Researcher: The binder covers a mostly helical surface of rhodanese domain-containing protein CG4456, from Endopterygota, where aromatic and aliphatic side chains lie beside charged loops.

The target is: MIGAKVLKYDRCAAPKSLTKATRLMEYSNAWPSFVKHYCSVINDIEIVSYEYIKQLKNRPNILLIDVREPQELKETGQIPSSINIPLGQIANELGPNVDRDTFKAKYGREKPEKNSEIIFHCRIGKRSQNAAELARTLGFQNTKNYLGSWLEWAEKEGLPK

The starting 63-residue minibinder is: QEEELSLDELMERLEKNMENPRVAFFFYIKFLRKAEESGDENKEKKEKVERIFEKVIEKAEKQ

In silico complex, binder last:
């Protein structure tokens, strides 16, 4: 078990060049648990297609979150039915500091349950991959990434990129 | 042009999430990988982040 975790560890955990972090890794009883959880998070994010996103108007229980900064949305527009939570705010807005009533008042949508389907997107799919992983770390079990994101949406819809 | 969180933002998120060790670890690892990509220009920040995460580890090990 530990040997398999070590092999994935080189991809998932602290860079080898940071000697102090390596020392903490070797002496921490909690470190293997952190690594196992983190690696499961980053390896398990489902990618969804443009066609899947087009069908969301018919699936109001699925939450689409645009993690771009608000200025980007002003410049390009946004995918219909999406809400905007910038990447840097995801941990706060989906975490325990924002209760269900506050979330609904702010976004017009119910705060998702831990088993709710949540799809993230950004401009090119990089920020949204991190958002999906972060939400999984917060305990949301069904998080997905629209990897094509705004660039693909805009291309297929004839909108500003 | 797609902007991920900066090193400063990652450090801020680590600090704000010290009470949740798994979230703190997430930001710690993201910081280390991003800092590695930029070389050693950020040694002071790397040292600060490491001190912060040592506190997270110490707290988790008392649990």
């Amino acid at each position: 078990m530990i040997g398999a975790k070590v092999l994935k560890y080189d991809r998932c955990a602290a860079p080898k060049s940071l000697t102090k972090a390596t020392r903490l890794m070797e002496y921490s009883n909690a470190w293997p648990s952190f690594v196992k959880h983190y690696c499961s998070v980053i390896n398990d994010i489902e990618i969804v297609s443009y066609e899947y996103i087009k069908q969301l108007k018919n699936r109001p229980n699925i939450l689409l979150i645009d993690v771009r900064e608000p200025q980007e949305l002003k410049e390009t527009g946004q995918i219909p039915s999406s809400i905007n939570i910038p990447l840097g705010q995801i941990a706060n807005e989906l975490g325990p500091n924002v209760d269900r009533d506050t979330f609904k008042a702010k976004y017009g949508r119910e705060k998702p349950e831990k088993n709710s389907e949540i799809i993230f997107h950004c401009r090119i799919g990089k920020r949204s991959q991190n958002a999906a992983e972060l939400a999984r770390t917060l305990g949301f079990q069904n998080t997905k990434n629209y990897l094509g994101s705004w660039l693909e949406w805009a291309e297929k819809e004839g909108l500003p990129k | 042009q797609e902007e991920e969180l900066s090193l400063d933002e990652l450090m801020e998120r680590l600090e704000k999430n010290m009470e949740n060790p798994r979230v703190a670890f997430f930001f710690y690892i993201k910081f280390l990988r991003k800092a590695e990509e930029s070389g050693d220009e950020n040694k002071e920040k790397k040292e600060k982040v490491e001190r912060i995460f040592e506190k997270v580890i110490e707290k988790a090990e008392k649990q």

Modeller: Every structure and outcome here is a computed prediction, with no laboratory measurement behind it.

Researcher: The first step is L5F with L32W. Binder L5, in the opening loop, touches target L87; L32, in helix 2, touches target P15 and L18. With only these replacements, would binding remain the same?

Modeller: Yes, predicted binding is about the same, so the starting design remains the current lead. F5 keeps target L87, and W32 meets target S17 and L18. Both sites seem to tolerate extra bulk.

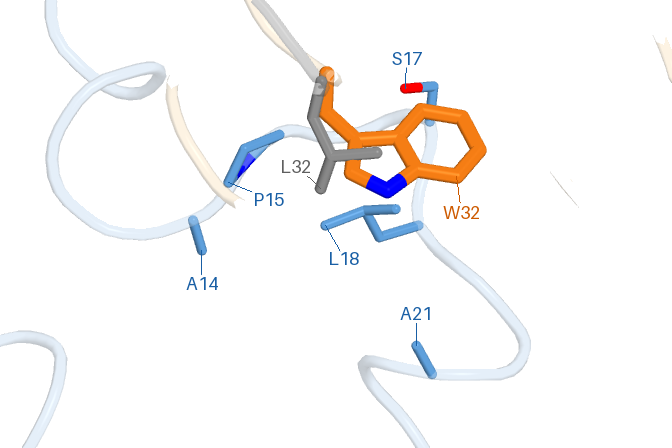
L32W near target P15, S17 and L18, with the old side chain gray, the new orange and target residues blue. In every panel, a dashed line is a polar contact in that particular model; the description keeps to bonds found in a majority of the models.

Researcher: Next come L5I and I29V. Binder L5 touches target L87, and I29 in helix 2 touches target Y38. Where does this variant land relative to the current lead?

Modeller: Below it in predicted binding, with no reliable placement on the target. Branching near the backbone at 5 or shorter reach at 29 might weaken packing, but the effects cannot be separated.

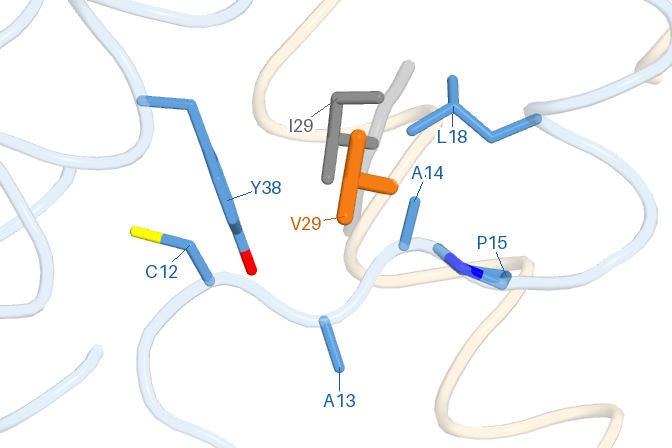
I29V near target P15, L18 and Y38.

Researcher: Binder loop residue E3 grazes target R127, while I29 meets target Y38. If I introduce E3D and I29M, does binding go down?

Modeller: No, predicted binding goes up, and both are kept. D3 hydrogen-bonds to the target backbone from R123 through R127 and forms a salt bridge with R127. M29 reaches target P15, L18 and Y38. The shorter carboxylate plausibly nests in the loop, while flexible methionine adapts to the hydrophobic patch.

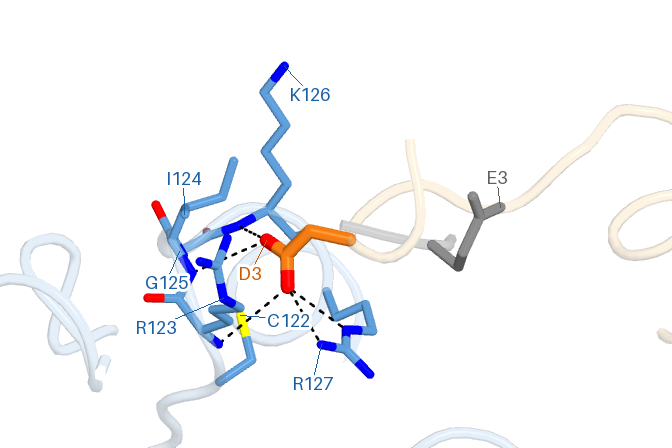
E3D beside target residues C122 through R127.

Researcher: Binder E36, in helix 2, touches target P15 and hydrogen-bonds to the K16 backbone. F53, in helix 3, rests against target M25, W31 and F34. Does E36L with F53Y improve or worsen binding?

Modeller: It greatly worsens predicted binding, leaving no trustworthy bound arrangement. Losing a hydrogen bond or burying a hydroxyl could be responsible.

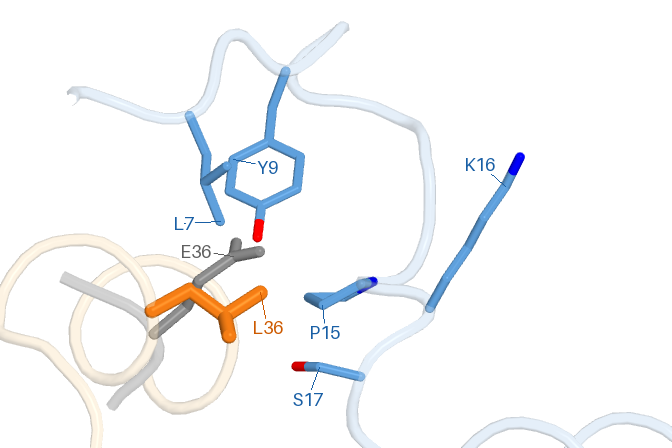
E36L near target P15, K16 and S17.

Researcher: I'm considering ordering M29I, which replaces the methionine against target P15, L18 and Y38. Does it bind better or worse?

Modeller: Much worse, by prediction. I29 touches the same residues, so contacts alone don't explain it. Unbranched methionine may fit more comfortably, which suggests it contributes to the earlier gain.

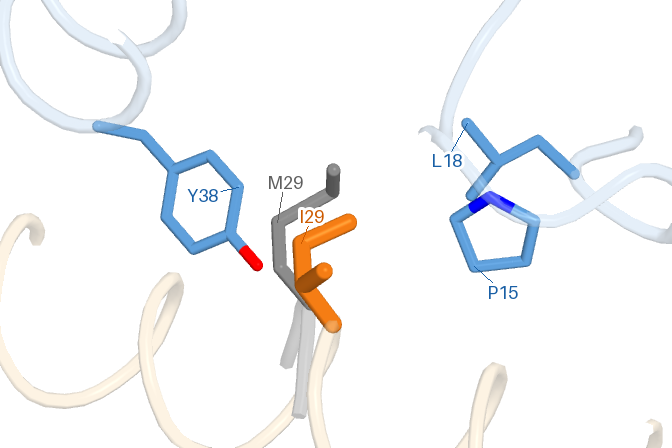
M29I among target P15, L18 and Y38.

Researcher: In binder helix 3, E50 brushes target A21 and A60 has no consistent partner. Is it true that E50D with A60V would leave binding unaffected?

Modeller: No, binding is predicted to rise, and both carry forward. D50 hydrogen-bonds to target T19 and the backbone of K20 and A21, while V60 reaches target F34. Binder Y28 also gains a hydrogen bond to target T19. Polar anchoring, added packing or both could help.

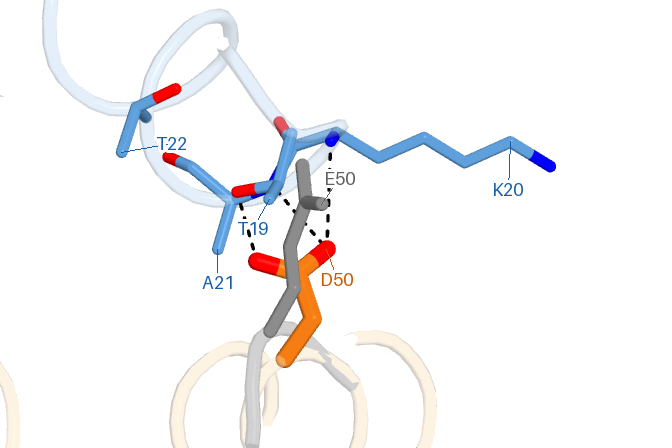
E50D beside target T19, K20, A21 and T22.

Researcher: In binder helix 2, V23 touches target L134 and L138, and F26 touches target Y38, E133 and L134. If V23A and F26E were the only differences, would binding remain the same?

Modeller: No, predicted binding falls sharply, and the binder's placement becomes uncertain. Both remove hydrophobic surface, and E26 may also repel target E133.

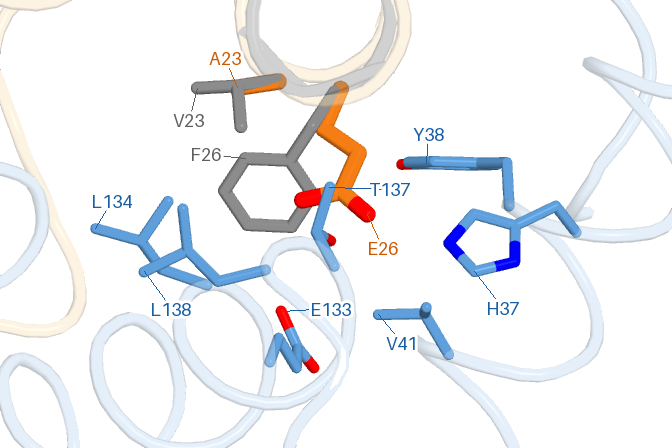
V23A and F26E overlaid on the earlier pose, near target Y38, E133, L134 and L138.

Researcher: Binder R13, in helix 1, only skims target L87 and G88. Where does R13N land?

Modeller: Above the current lead in the predictions, so it is kept. N13 merely grazes target G88, and the contacts don't explain the gain.

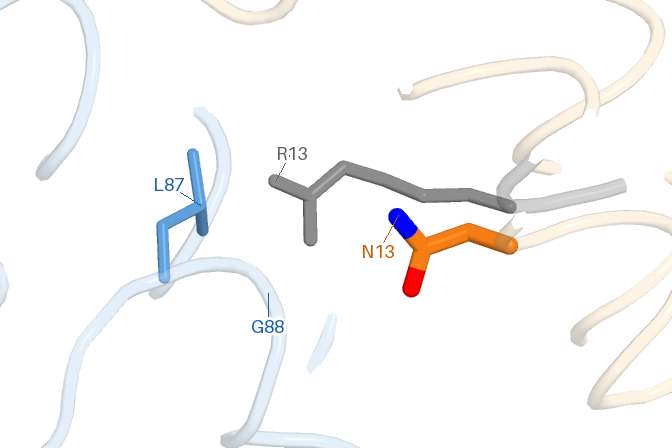
R13N near target L87 and G88.

Researcher: In binder helix 2, P21 touches target F34, and F25 sits among target M25, W31, F34, V35 and Y38. If I introduce P21V and F25V, does binding go down?

Modeller: Yes, modelled binding drops steeply. V21 retains target F34, but V25 keeps only W31 and F34. Valine probably underfills this aromatic site, though losing proline may also matter.

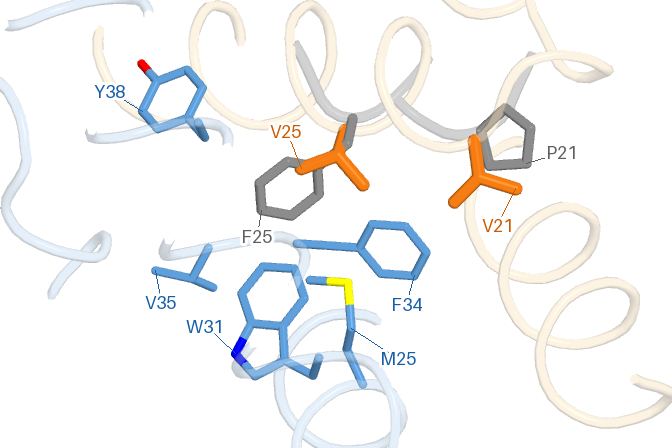
P21V and F25V near target W31, F34 and Y38.

Researcher: Binder V23 now touches target L138. Can you tell me whether V23I improves or worsens binding?

Modeller: Neither; it is predicted to be neutral, and V23 stays. I23 reaches target L134, T137 and L138, so there seems to be room for more bulk but little reward.

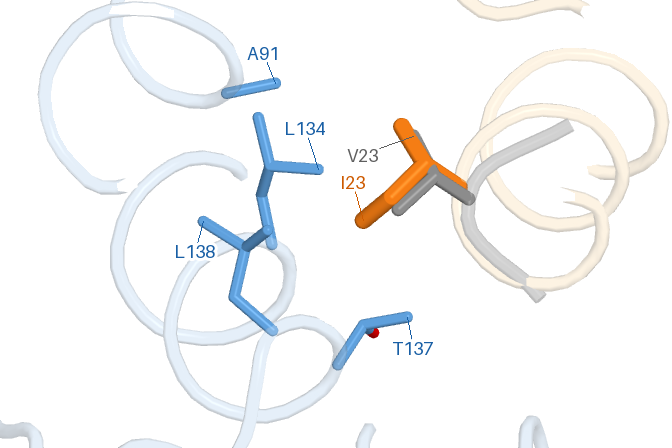
V23I near target L134, T137 and L138.

Researcher: Binder D3 grips the target's I124 to R127 loop, L5 touches target L87, and E61 in helix 3 hydrogen-bonds to target S28. Would ordering D3A, L5T and E61Q together get me better or worse binding?

Modeller: Far worse, as computed. A3 retains only a contact with target I124, and Q61 loses its hydrogen bond, although T5 keeps target L87 and bonds to N130. Losing the aspartate's network is a plausible cause, but it isn't isolated.

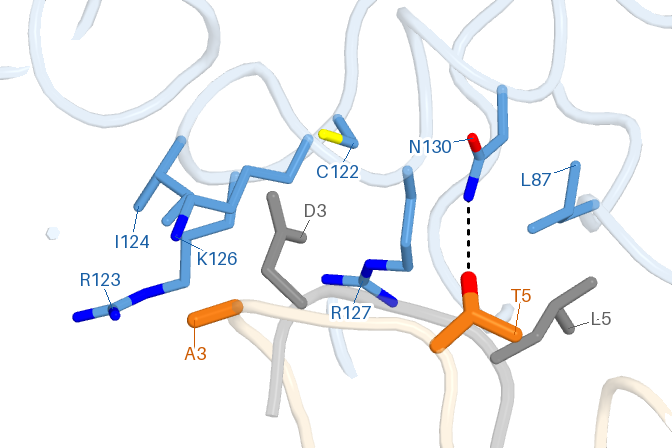
D3A and L5T near target L87, I124, R127 and N130.

Researcher: Binder V60 currently leans on target W31. Is it true that V60I would leave binding unaffected?

Modeller: Yes, predicted binding is essentially unaffected, and V60 stays. I60 meets target F34 instead, apparently an even trade between aromatic partners.

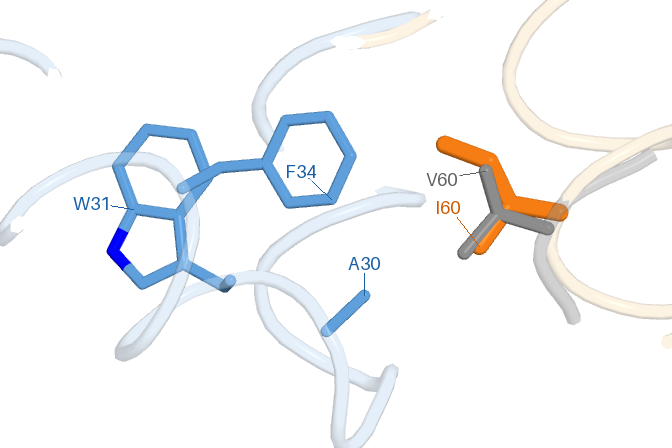
V60I near target A30, W31 and F34.

Researcher: Q1, at the binder's tip, has no lasting target contact. With Q1D alone, would binding remain the same?

Modeller: Yes, it is expected to, and Q1 stays. D1 finds no stable partner either, so the added charge probably has little to act on.

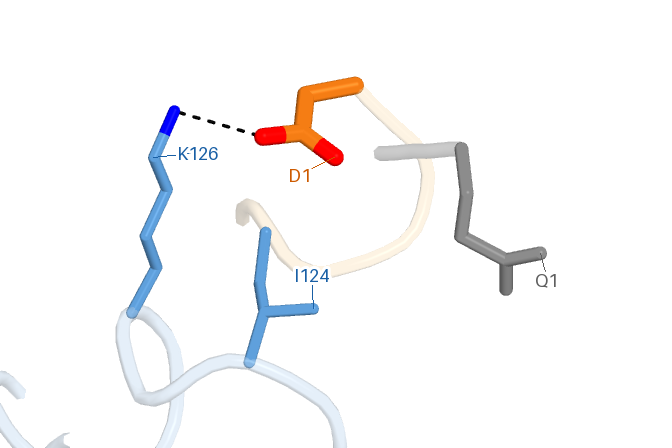
Q1D near target I124 and K126, with the old binder laid onto the new pose.

Researcher: Binder K30, in helix 2, hydrogen-bonds to target N130 and pairs with E133's negative charge; V60 touches target W31. Where does K30S with V60I land?

Modeller: Far below the current lead in predicted binding. S30 loses both interactions and only brushes target Y38, while I60 meets target F34. Since V60I alone is neutral, the short, uncharged serine is the likely cause.

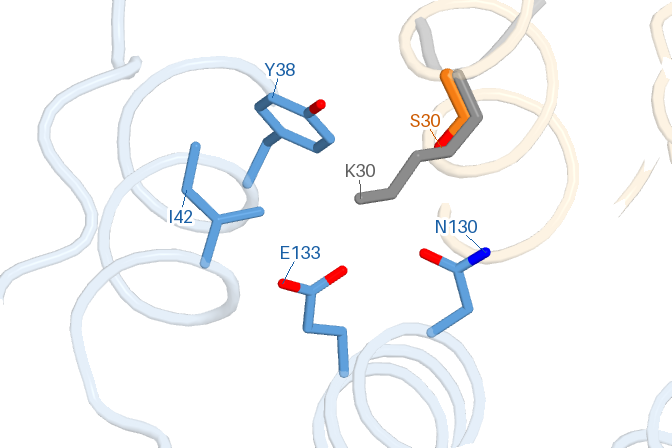
K30S near target Y38, N130 and E133.

Researcher: Binder F25 fills the site around target W31, F34 and Y38, and R33 in helix 2 bonds to target A13's backbone. If I introduce F25Q and R33N, does binding go down?

Modeller: Yes, predicted binding drops greatly. Q25 keeps only target F34, adding a bond to its backbone, and N33 just grazes target Y38. That bond seemingly cannot offset losing both the ring and arginine's reach.

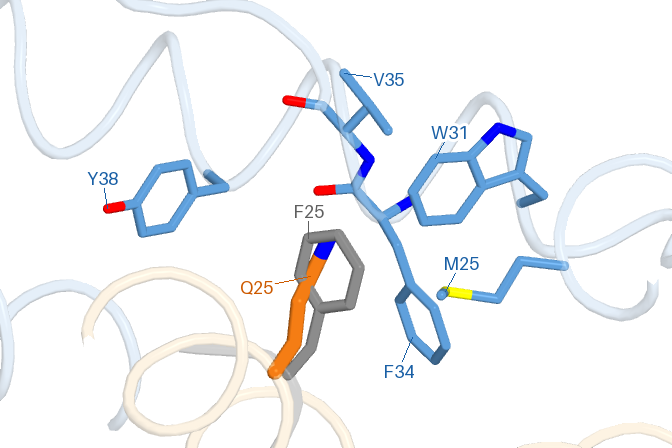
F25Q among target M25, W31, F34, V35 and Y38.

Researcher: Binder F53 touches target M25 and W31, and E61 bonds to target S28. Does F53I with E61H improve or worsen binding?

Modeller: Neither, by prediction, so the current lead stands. I53 has no regular target contact, while H61 bonds to target Y27's backbone. Either the ring at 53 is dispensable or the histidine compensates.

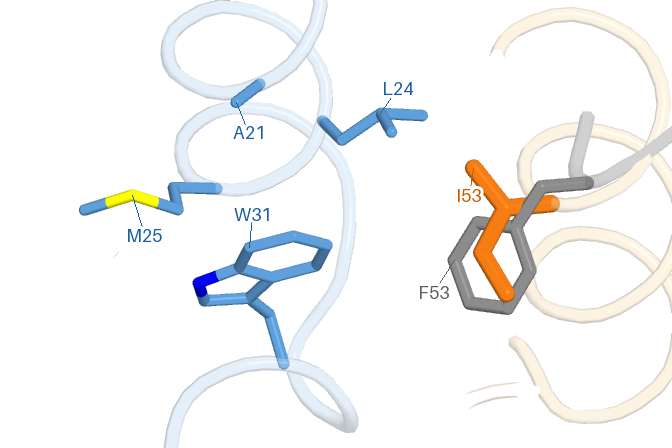
F53I near target L24, M25 and W31.

Researcher: I'm weighing an order for D3S, K16L and F26Q together. Binder D3 holds the target's I124 to R127 loop, K16 in helix 1 bonds to target G88's backbone, and F26 meets target Y38, E133 and L134. Better or worse?

Modeller: Predicted binding is much worse, and no dependable complex emerges. This step removes a loop-binding charge, a hydrogen-bond donor and an aromatic ring, and any could matter.

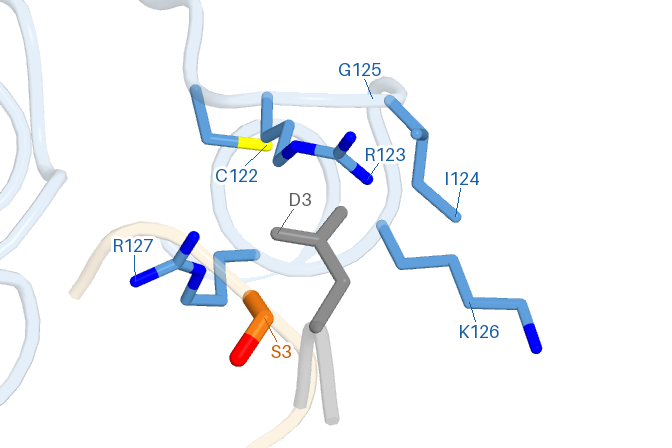
D3S overlaid on the earlier pose beside target C122 through R127.

Researcher: Binder loop residue E2 skims target R127, F27 in helix 2 touches target L134, and I57 in helix 3 touches target M25 and W31. Would E2G, F27W and I57L leave binding unaffected?

Modeller: No, modelled binding rises, and all three are kept. G2 has no settled partner, W27 spans target L87 and L134, and L57 adds target F34. Broader hydrophobic packing may explain it, though no single replacement can take the credit.

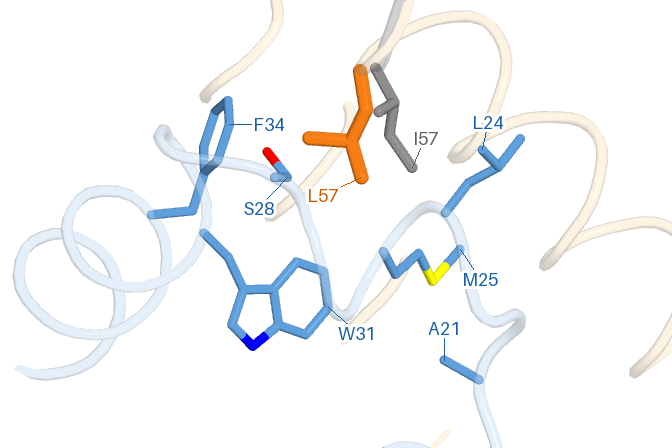
I57L near target M25, W31 and F34.

Researcher: Binder K30 still engages target N130 and E133. If K30R were the only difference, would binding remain the same?

Modeller: No, it is predicted to decrease. R30 keeps both interactions and bonds to target Y38, but approaches target R11. Repulsion between those positive charges may outweigh the added bond.

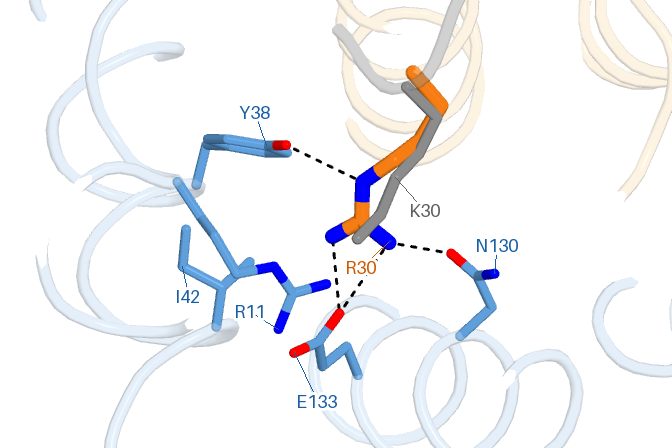
K30R near target R11, Y38, N130 and E133.

Researcher: Which design is best overall?

Modeller: The one carrying E2G, E3D, R13N, F27W, I29M, E50D, I57L and A60V. Its predicted binding is far better than the starting design's, and its interface is modelled with confidence.

Its sequence is: QGDELSLDELMENLEKNMENPRVAFFWYMKFLRKAEESGDENKEKKEKVDRIFEKVLEKVEKQ

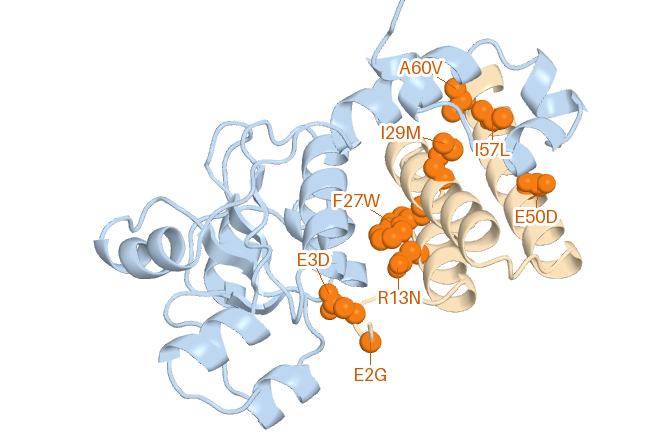
The final complex, with the target pale blue, the binder pale orange and side chains that differ from the start as orange spheres.

Researcher: What does this target want from a binder?

Modeller: The predictions favor a large hydrophobic face on binder helix 2: F25 against target W31, F34, V35 and Y38, F26 against target Y38 and L134, W27 across target L87 and L134, and flexible M29 between target P15 and Y38. Binder L57 extends that packing from helix 3.

Around this core, they favor polar groups of suitable length: aspartate at binder position 3 for the target's I124 to R127 loop, and lysine at 30 for target N130 and E133.

They disfavor isoleucine at binder position 29, serine or arginine at 30, and variants that remove D3 or put small or polar residues at 25 or 26, although the evidence at 3, 25 and 26 comes from combined replacements. Slightly larger side chains at 23 or 60 bring no predicted benefit.